# Designing a minibinder against an HTH cro/C1-type domain-containing protein

A phenylalanine, flanked by leucines and a valine, lies in the site that a 65-residue helical minibinder covers on this HTH cro/C1-type domain-containing protein. All structures and binding effects described here are computed, and none has been tested experimentally.

Target sequence: MNKDNSGLSDLRLGARLRILRERAGLSQRALAKRANVTNATISLVEADKMNPSVGALRRILDGIPVSLSEFFAFEPEPEQTIFYQADELPDLGKGKLSLRRVGHSQFGRAMTILHERYEPGADTGRVMYQHEGEEGGVVVSGRIEITVGEERRILGAGDAYYFDSRRPHRFRQIGAETCVIVSACTPPTF

Starting binder sequence: MTPEEILERILAYLERHGTPEDARAAARFRREARDGRVDLSAEPPPDLAPFYEALREIRDEMRRR

The two are predicted to dock like this:
Amino acid sequence: MNKDNSGLSDLRLGARLRILRERAGLSQRALAKRANVTNATISLVEADKMNPSVGALRRILDGIPVSLSEFFAFEPEPEQTIFYQADELPDLGKGKLSLRRVGHSQFGRAMTILHERYEPGADTGRVMYQHEGEEGGVVVSGRIEITVGEERRILGAGDAYYFDSRRPHRFRQIGAETCVIVSACTPPTF
Amino acid sequence: MTPEEILERILAYLERHGTPEDARAAARFRREARDGRVDLSAEPPPDLAPFYEALREIRDEMRRR
């Protein structure tokens, strides 16, 4: 009976803390010592029987260590869904740019796949993106100007790109037609 | 995940599973943010101090990106 696991939709701290503690190679006792809290405190939090204040949680997480933002960004259960309807994809874009991700969560995945839509006038901006990893994609429809470092090309349907994401890069939609791209990156950036 | 999404998880946690004090702080933060009144550089009310510390950490993480 899995009643102690209150499901993946809960925001309980127990599973997050347990997994992150175990990944750091720490027993409950070792973490309690490092965080200057009781063994019972760690045990009760991990069992979802105690809800620490934000300050107390920060002290516990410093013992691993992991930041509050990392702790809450962490997904304790890997996503098990393999088939998605189009309307299930979370959209990470804003304005004229839609970035629909294949997957509800990035946790445990080696890559991100995006369905990208660039409405007329969409532009990732003059301050170019730059991050660890590599990425590539295929233009499905429309036209896009891609700048990577000092290299620039206009791509249309069927054209592709692939580059080291550490190079500065910018994507700018061209023409009157919405541009659609299917892309991937590793490690996951989105 | 965006810093805004991480913030939403923290607020939802505080409202659902935090201490009563944390839940009141989260509810107040939502109202003040909606009204444009939250100033993270100002001295927080005592019941919001730990919450402001967490928010400053998130803000600082956002700036590193």

In the starting model, the binder's first helix sets Arg9, Ile10 and Tyr13 against target Phe72, while its third helix meets target Arg58 and Ser69. Every mutation is made in the binder, on the best design so far.

## L14A, H17Y and P50I

Binder Leu14 packs on target Val54, His17 makes a backbone hydrogen bond to target Asn51, and Pro50 grazes target Val54 and Gly55. Evaluated together, the mutations are predicted to help binding greatly, and all are carried forward.

Tyr17 hydrogen-bonds to the target's Gly7 backbone and packs on Leu8, Leu11 and Asn51. Ala14 largely withdraws from target Val54, while Ile50 covers Val54 and Leu68. Broader hydrophobic burial is a likely reason, though no single mutation can be credited.

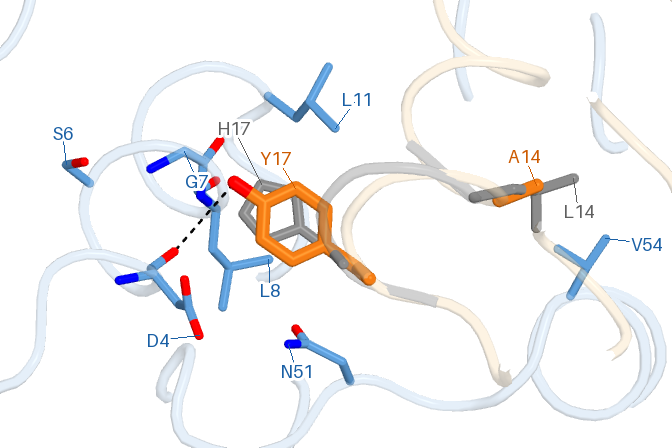
H17Y and L14A near target Gly7, Leu11, Asn51 and Val54, with old side chains gray, new ones orange and target residues blue. These views use one predicted model apiece and draw its polar contacts as dashes; only those that persist from model to model count as bonds in the text.

## R9H, Y13H and E57D

Binder Arg9 pairs with target Glu75, Tyr13 lies across the hydrophobic patch around target Phe72, and Glu57 hydrogen-bonds to target Ser69. As a result of these mutations, predicted affinity is lost.

His9 forms no salt bridge, and Asp57 hardly reaches target Ser69. His13 keeps a hydrogen bond to the target's Pro52 backbone but leaves Leu11, Leu13 and Leu57. The replacements are probably too short.

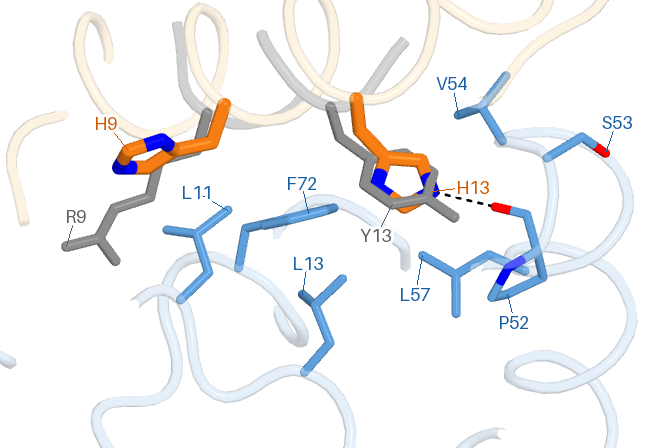
Y13H and R9H beside target Leu13, Pro52, Val54 and Phe72.

## R16M, E53K, E57L and E61L

Binder Arg16 has no steady contact. Glu53 pairs with target Arg58, Glu57 bonds to target Ser69, and Glu61 sits near the like-charged target Glu70. Predicted binding moves sharply downward.

The binder shifts its pose. Met16 finds target Leu8 and Leu57 rests on target Ser69, but Lys53 and Leu61 have no lasting partner. Losing the salt bridge and hydrogen bond may outweigh any relief of repulsion.

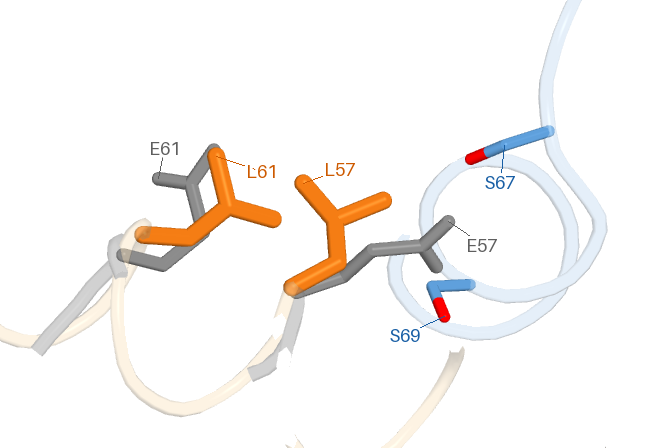
E57L and E61L near target Ser67 and Ser69, with the old binder laid onto the new pose.

## Y13W, D22L and E53V

Binder Tyr13 and Asp22 hydrogen-bond to the target backbone at Pro52 and Val54, respectively, and Glu53 pairs with target Arg58. This mutant is expected to engage the target far less tightly than the best design so far.

Trp13 and Leu22 retain hydrophobic packing, but both hydrogen bonds disappear, as does the salt bridge. Nonpolar bulk seems a poor substitute for these polar links.

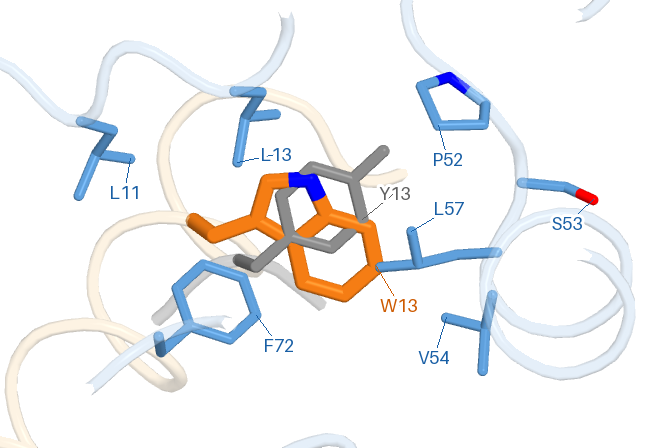
Y13W among target Leu11, Leu13, Pro52, Val54 and Phe72.

## R9W, A14M and D22N

Binder Arg9 contacts target Phe72 and Glu75, Ala14 just reaches target Val54, and Asp22 bonds to that valine's backbone. The combination is predicted to hurt binding severely.

No reliable pose emerges, so new contacts cannot be read. Crowding by the larger side chains and loss of the arginine's charge are possible causes.

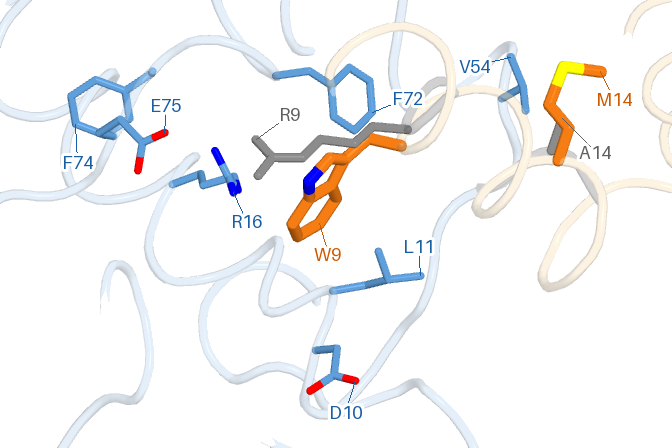
R9W and A14M near target Val54, Phe72 and Glu75.

## E8R, I10A and Y17N

Binder Glu8 has no steady partner, Ile10 packs on target Leu68 and Phe72, and Tyr17 lies against target Gly7, Leu8, Leu11 and Asn51. With these mutations, much predicted affinity is lost.

The placement of this mutant is also uncertain. Shrinking two packing side chains plausibly removes too much buried surface.

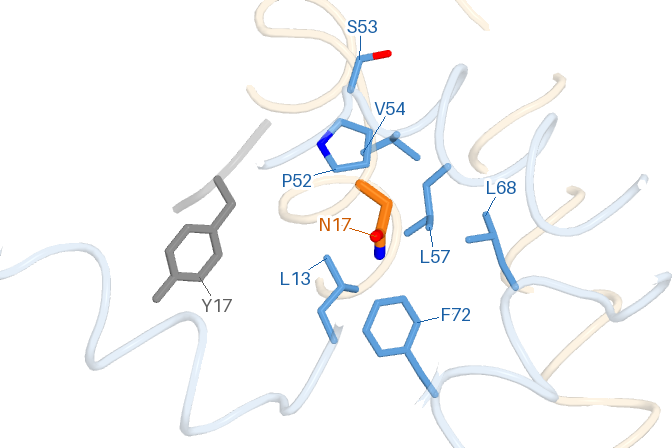
Y17N, with the mutant laid onto the earlier design's pose and target Leu13, Pro52, Val54 and Phe72 drawn.

## A12R and R16V

Neither Ala12 nor Arg16, both on the binder's first helix, touches the target steadily. The direction of predicted binding is upward, and both mutations are kept.

Arg12 hydrogen-bonds to the target's Gly7 backbone and joins Val16 in packing on target Leu11. Binder Arg9 also gains a salt bridge to target Asp10. The pair appears to offer positive charge near an acid and nonpolar surface to a leucine.

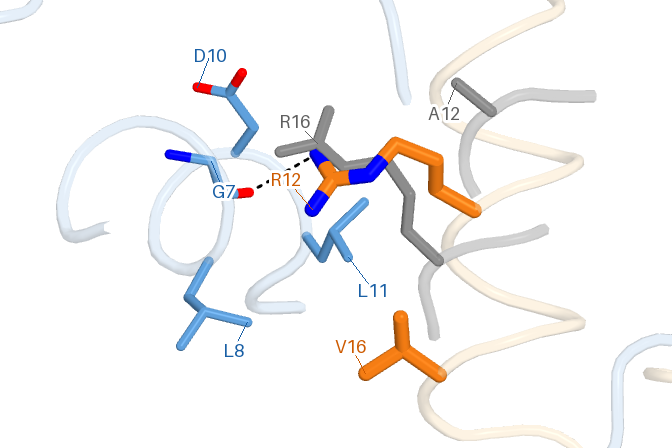
A12R and R16V beside target Gly7, Leu8, Asp10 and Leu11.

## S41D and A54V

Binder Ser41 sits in a loop without steady target contact, and Ala54 brushes target Ser69. In the model, this mutant engages the target about as tightly as the best design so far, and it is not kept.

Asp41 finds no partner. Val54 of the binder packs on target Leu68, but Ile50 loses that same contact, suggesting an exchange with little net gain.

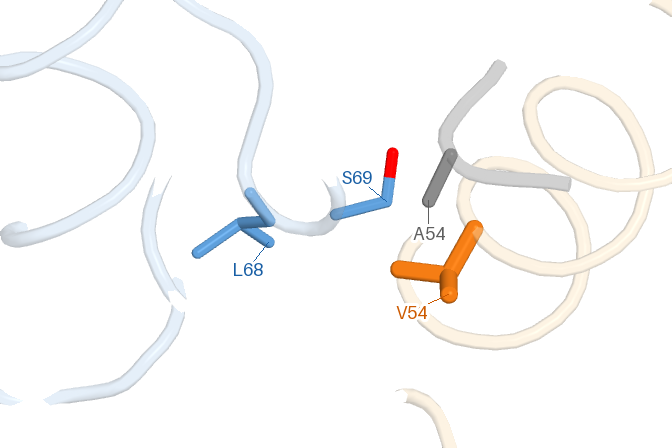
A54V near target Leu68 and Ser69.

## R12L, Y13G and E61R

Binder Arg12 contacts target Gly7 and Leu11, Tyr13 covers the target's hydrophobic patch, and Glu61 lies near target Glu70. These mutations are computed to hurt binding greatly.

The pose shifts. Leu12 touches target Leu8, Arg61 only skims the target, and Gly13 gives up nearly all the tyrosine's contacts. Glycine probably leaves a cavity and may also loosen the helix.

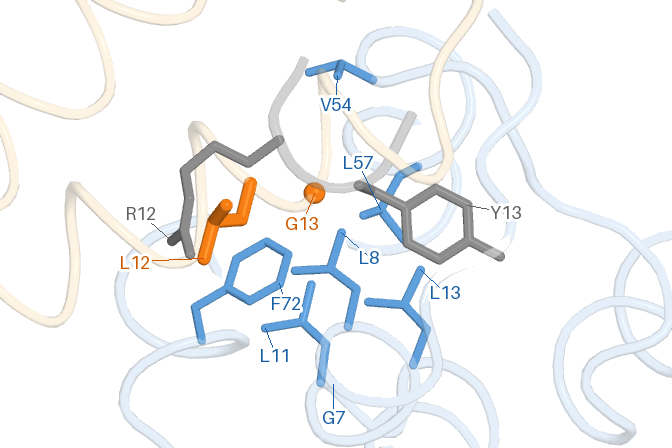
Y13G and R12L near target Leu8, Leu11, Val54 and Phe72.

## E8D, V38I, I58V and M62R

Of the binder residues replaced, only Ile58 has a steady contact, with target Ser69. As a result of the mutations, predicted affinity is gained, and this mutant becomes the best design so far.

Val58 hardly touches the serine, and Asp8, Ile38 and Arg62 make no lasting target contacts. The contacts do not explain the gain.

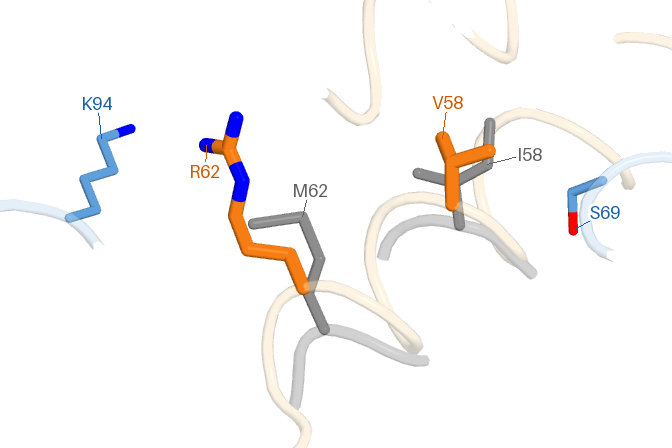
I58V and M62R with target Ser69 and Lys94, the old binder laid onto the new pose.

## E15D, E53M and R65I

Binder Glu53 forms a salt bridge with target Arg58, while Glu15 and Arg65 have no steady partners. Predicted binding heads steeply downward.

Met53 packs on the arginine but cannot balance its charge, and Asp15 and Ile65 stay unengaged. Binder Arg9 also loses target Asp10. The missing salt bridges are the likeliest explanation.

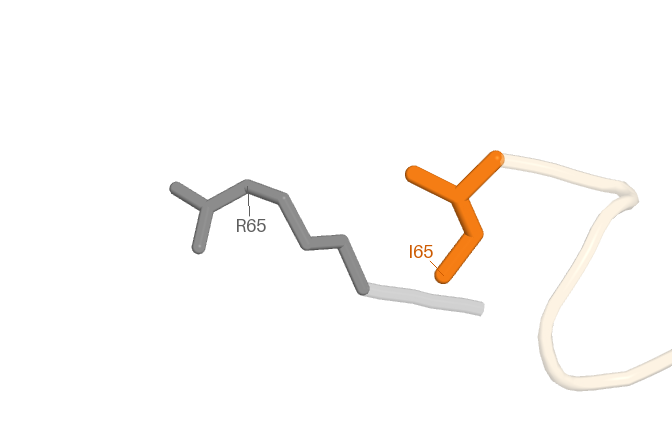
R65I, with the old binder laid onto the new pose and no target residue close enough to draw.

## I6V, R12Y and E57N

Binder Ile6 packs on target Ser69 and Ala73, Arg12 now pairs with target Asp10 as well as bonding to Gly7, and Glu57 bonds to target Ser69. The mutant is predicted to engage the target less tightly than the best design so far.

Val6 keeps its packing and adds target Phe72, but Asn57 loses the serine bond. Tyr12 hydrogen-bonds to target Asp10, which no longer pairs with binder Arg9 either. A neutral hydrogen bond may not replace those charged interactions.

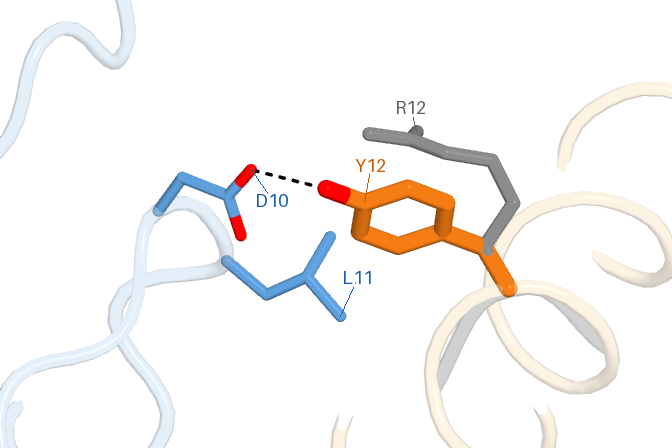
R12Y beside target Asp10 and Leu11, with the old binder laid onto the new pose.

## E57L and R65K

Binder Glu57 hydrogen-bonds to target Ser69, and Arg65 has no steady contact. On evaluation, the pair is predicted to hurt binding.

Leu57 only grazes target Ser67 and Ser69, and Lys65 remains free. Because the second change is conservative, this mutant points fairly directly to the value of the glutamate's hydrogen bond.

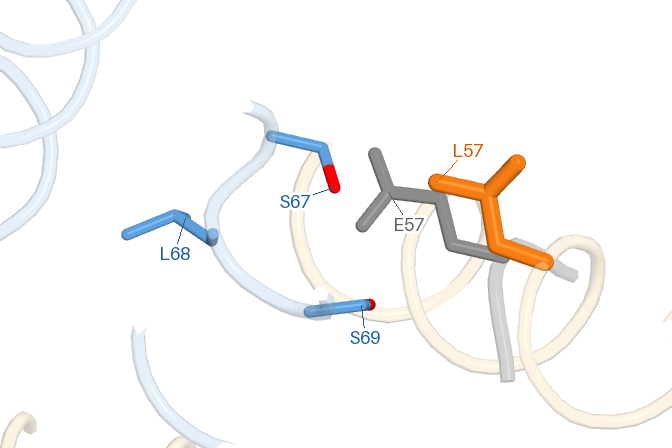
E57L near target Ser67, Leu68 and Ser69.

## R12H, I50W and R64K

Binder Arg12 contacts target Gly7, Asp10 and Leu11, Ile50 packs on target Val54, and Arg64 has no steady partner. The mutations bring a large loss of predicted affinity.

His12 retains only target Leu11, and binder Arg9 again parts from target Asp10. Trp50 adds packing on target Arg58, while Lys64 adds none. Short, mostly neutral histidine probably cannot do the arginine's work, although the tryptophan's bulk could also matter.

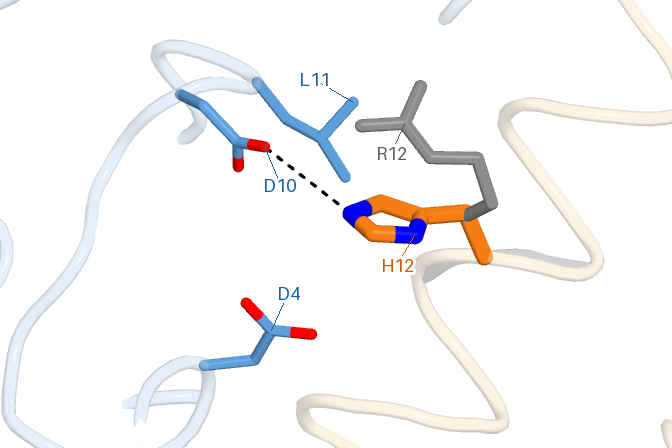
R12H near target Asp4, Asp10 and Leu11, with the old binder laid onto the new pose.

## A14I, V16L, Y17F and E53G

Binder Ala14 lies just against target Val54, Val16 packs on target Lys3, Leu8 and Leu11, Tyr17 meets target Leu11 and Asn51, and Glu53 pairs with target Arg58. The computed direction of binding is strongly downward.

The model settles on no dependable pose. Removing the acid at binder position 53 fits the earlier losses, but the other mutations may contribute.

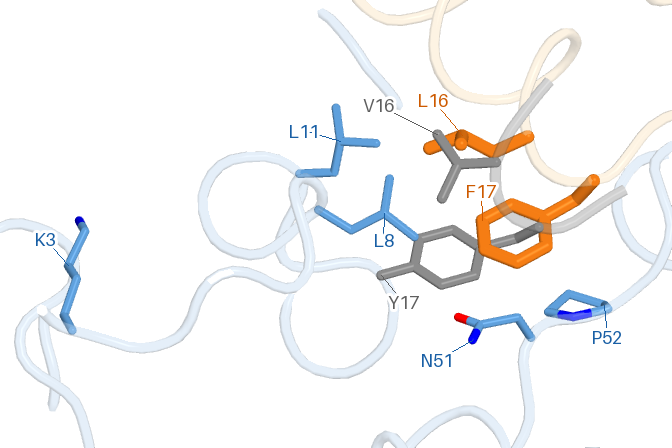
Y17F and V16L near target Lys3, Leu8, Leu11 and Asn51.

## I6V, R9K, T19V and I50E

Binder Arg9 bridges target Asp10 and Glu75 and bonds to the Phe72 backbone. Ile6 packs on target Ser69 and Ala73, Thr19 brushes target Ser53, and Ile50 packs on target Val54. This mutant is expected to hold the target less tightly than the best design so far.

Val6 keeps its contacts, Val19 packs on target Ser53, and Glu50 gains a salt bridge to target Arg58. Lys9, however, keeps Glu75 while losing Asp10 and the backbone bond. Arginine's branched tip probably serves several partners better than a single amine does.

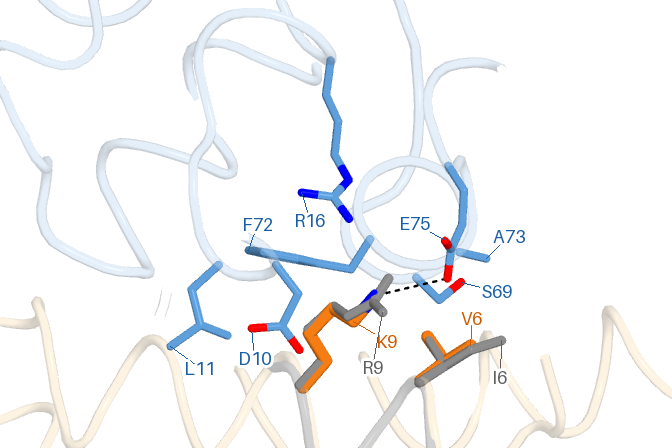
R9K and I6V near target Asp10, Ser69, Phe72, Ala73 and Glu75.

## R12E and I50L

Binder Arg12 reaches target Gly7, Asp10 and Leu11, and Ile50 rests on target Val54. Together, the mutations are predicted to hurt binding.

Leu50 keeps target Val54 and adds Arg58, but Glu12 scarcely touches Leu11, and both salt bridges to target Asp10 vanish. Placing an acid near that aspartate is the probable cost.

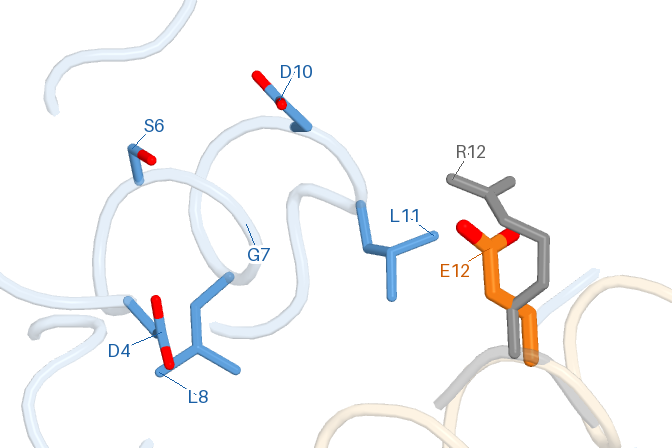
R12E near target Gly7, Asp10 and Leu11.

## R9S and R65I

Binder Arg9 links target Asp10, Phe72 and Glu75, whereas Arg65 has no steady contact. As a result of these mutations, predicted affinity falls sharply.

Ser9 keeps only packing on target Phe72, binder Arg12 loses target Asp10, and Ile65 just grazes target Tyr129. Collapse of the charged network is the likely cause, though R65I appears in two strongly weakened models and cannot be excluded.

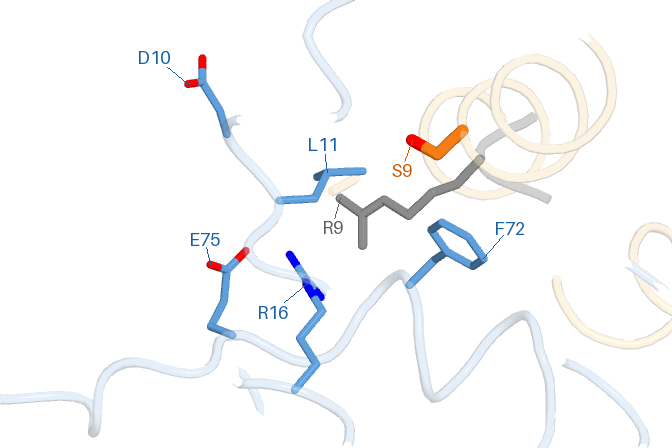
R9S among target Asp10, Arg16, Phe72 and Glu75.

## The resulting design

The best design overall carries E8D, A12R, L14A, R16V, H17Y, V38I, P50I, I58V and M62R. Its modeled interface is confident, and it is predicted to bind far better than the starting binder.

Final binder sequence: MTPEEILDRILRYAEVYGTPEDARAAARFRREARDGRIDLSAEPPPDLAIFYEALREVRDERRRR

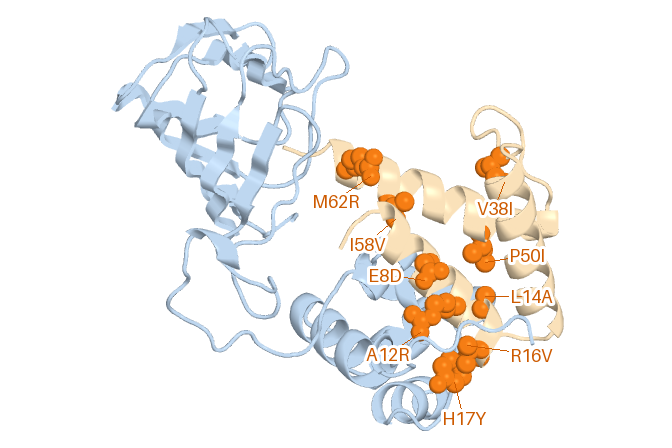
The final complex, with the target pale blue, the binder pale orange and side chains that differ from the start as orange spheres.

## What this target wants from a binder

The predictions favor a hydrophobic center on the binder's first helix. Ile10 covers target Leu68 and Phe72, while Tyr13 spans target Leu13, Val54, Leu57 and Phe72 and bonds to the Pro52 backbone. Val16 and Tyr17 extend this surface over target Leu11, with Ile6 on target Ala73 and Ile50 on target Val54.

Around that center, the models favor long, charged side chains: arginines at binder positions 9 and 12 for target Asp10 and neighboring groups, Glu53 for target Arg58, and Glu57 for target Ser69. Binder Asp22 adds a bond to the target's Val54 backbone.

The predictions argue against shortening, neutralizing or reversing these charged residues, and against replacing Tyr13 with histidine, tryptophan or glycine. Added packing repeatedly fails to offset lost polar links in the models. Because the mutations come in groups, each preference remains an inference, best supported where several different replacements agree.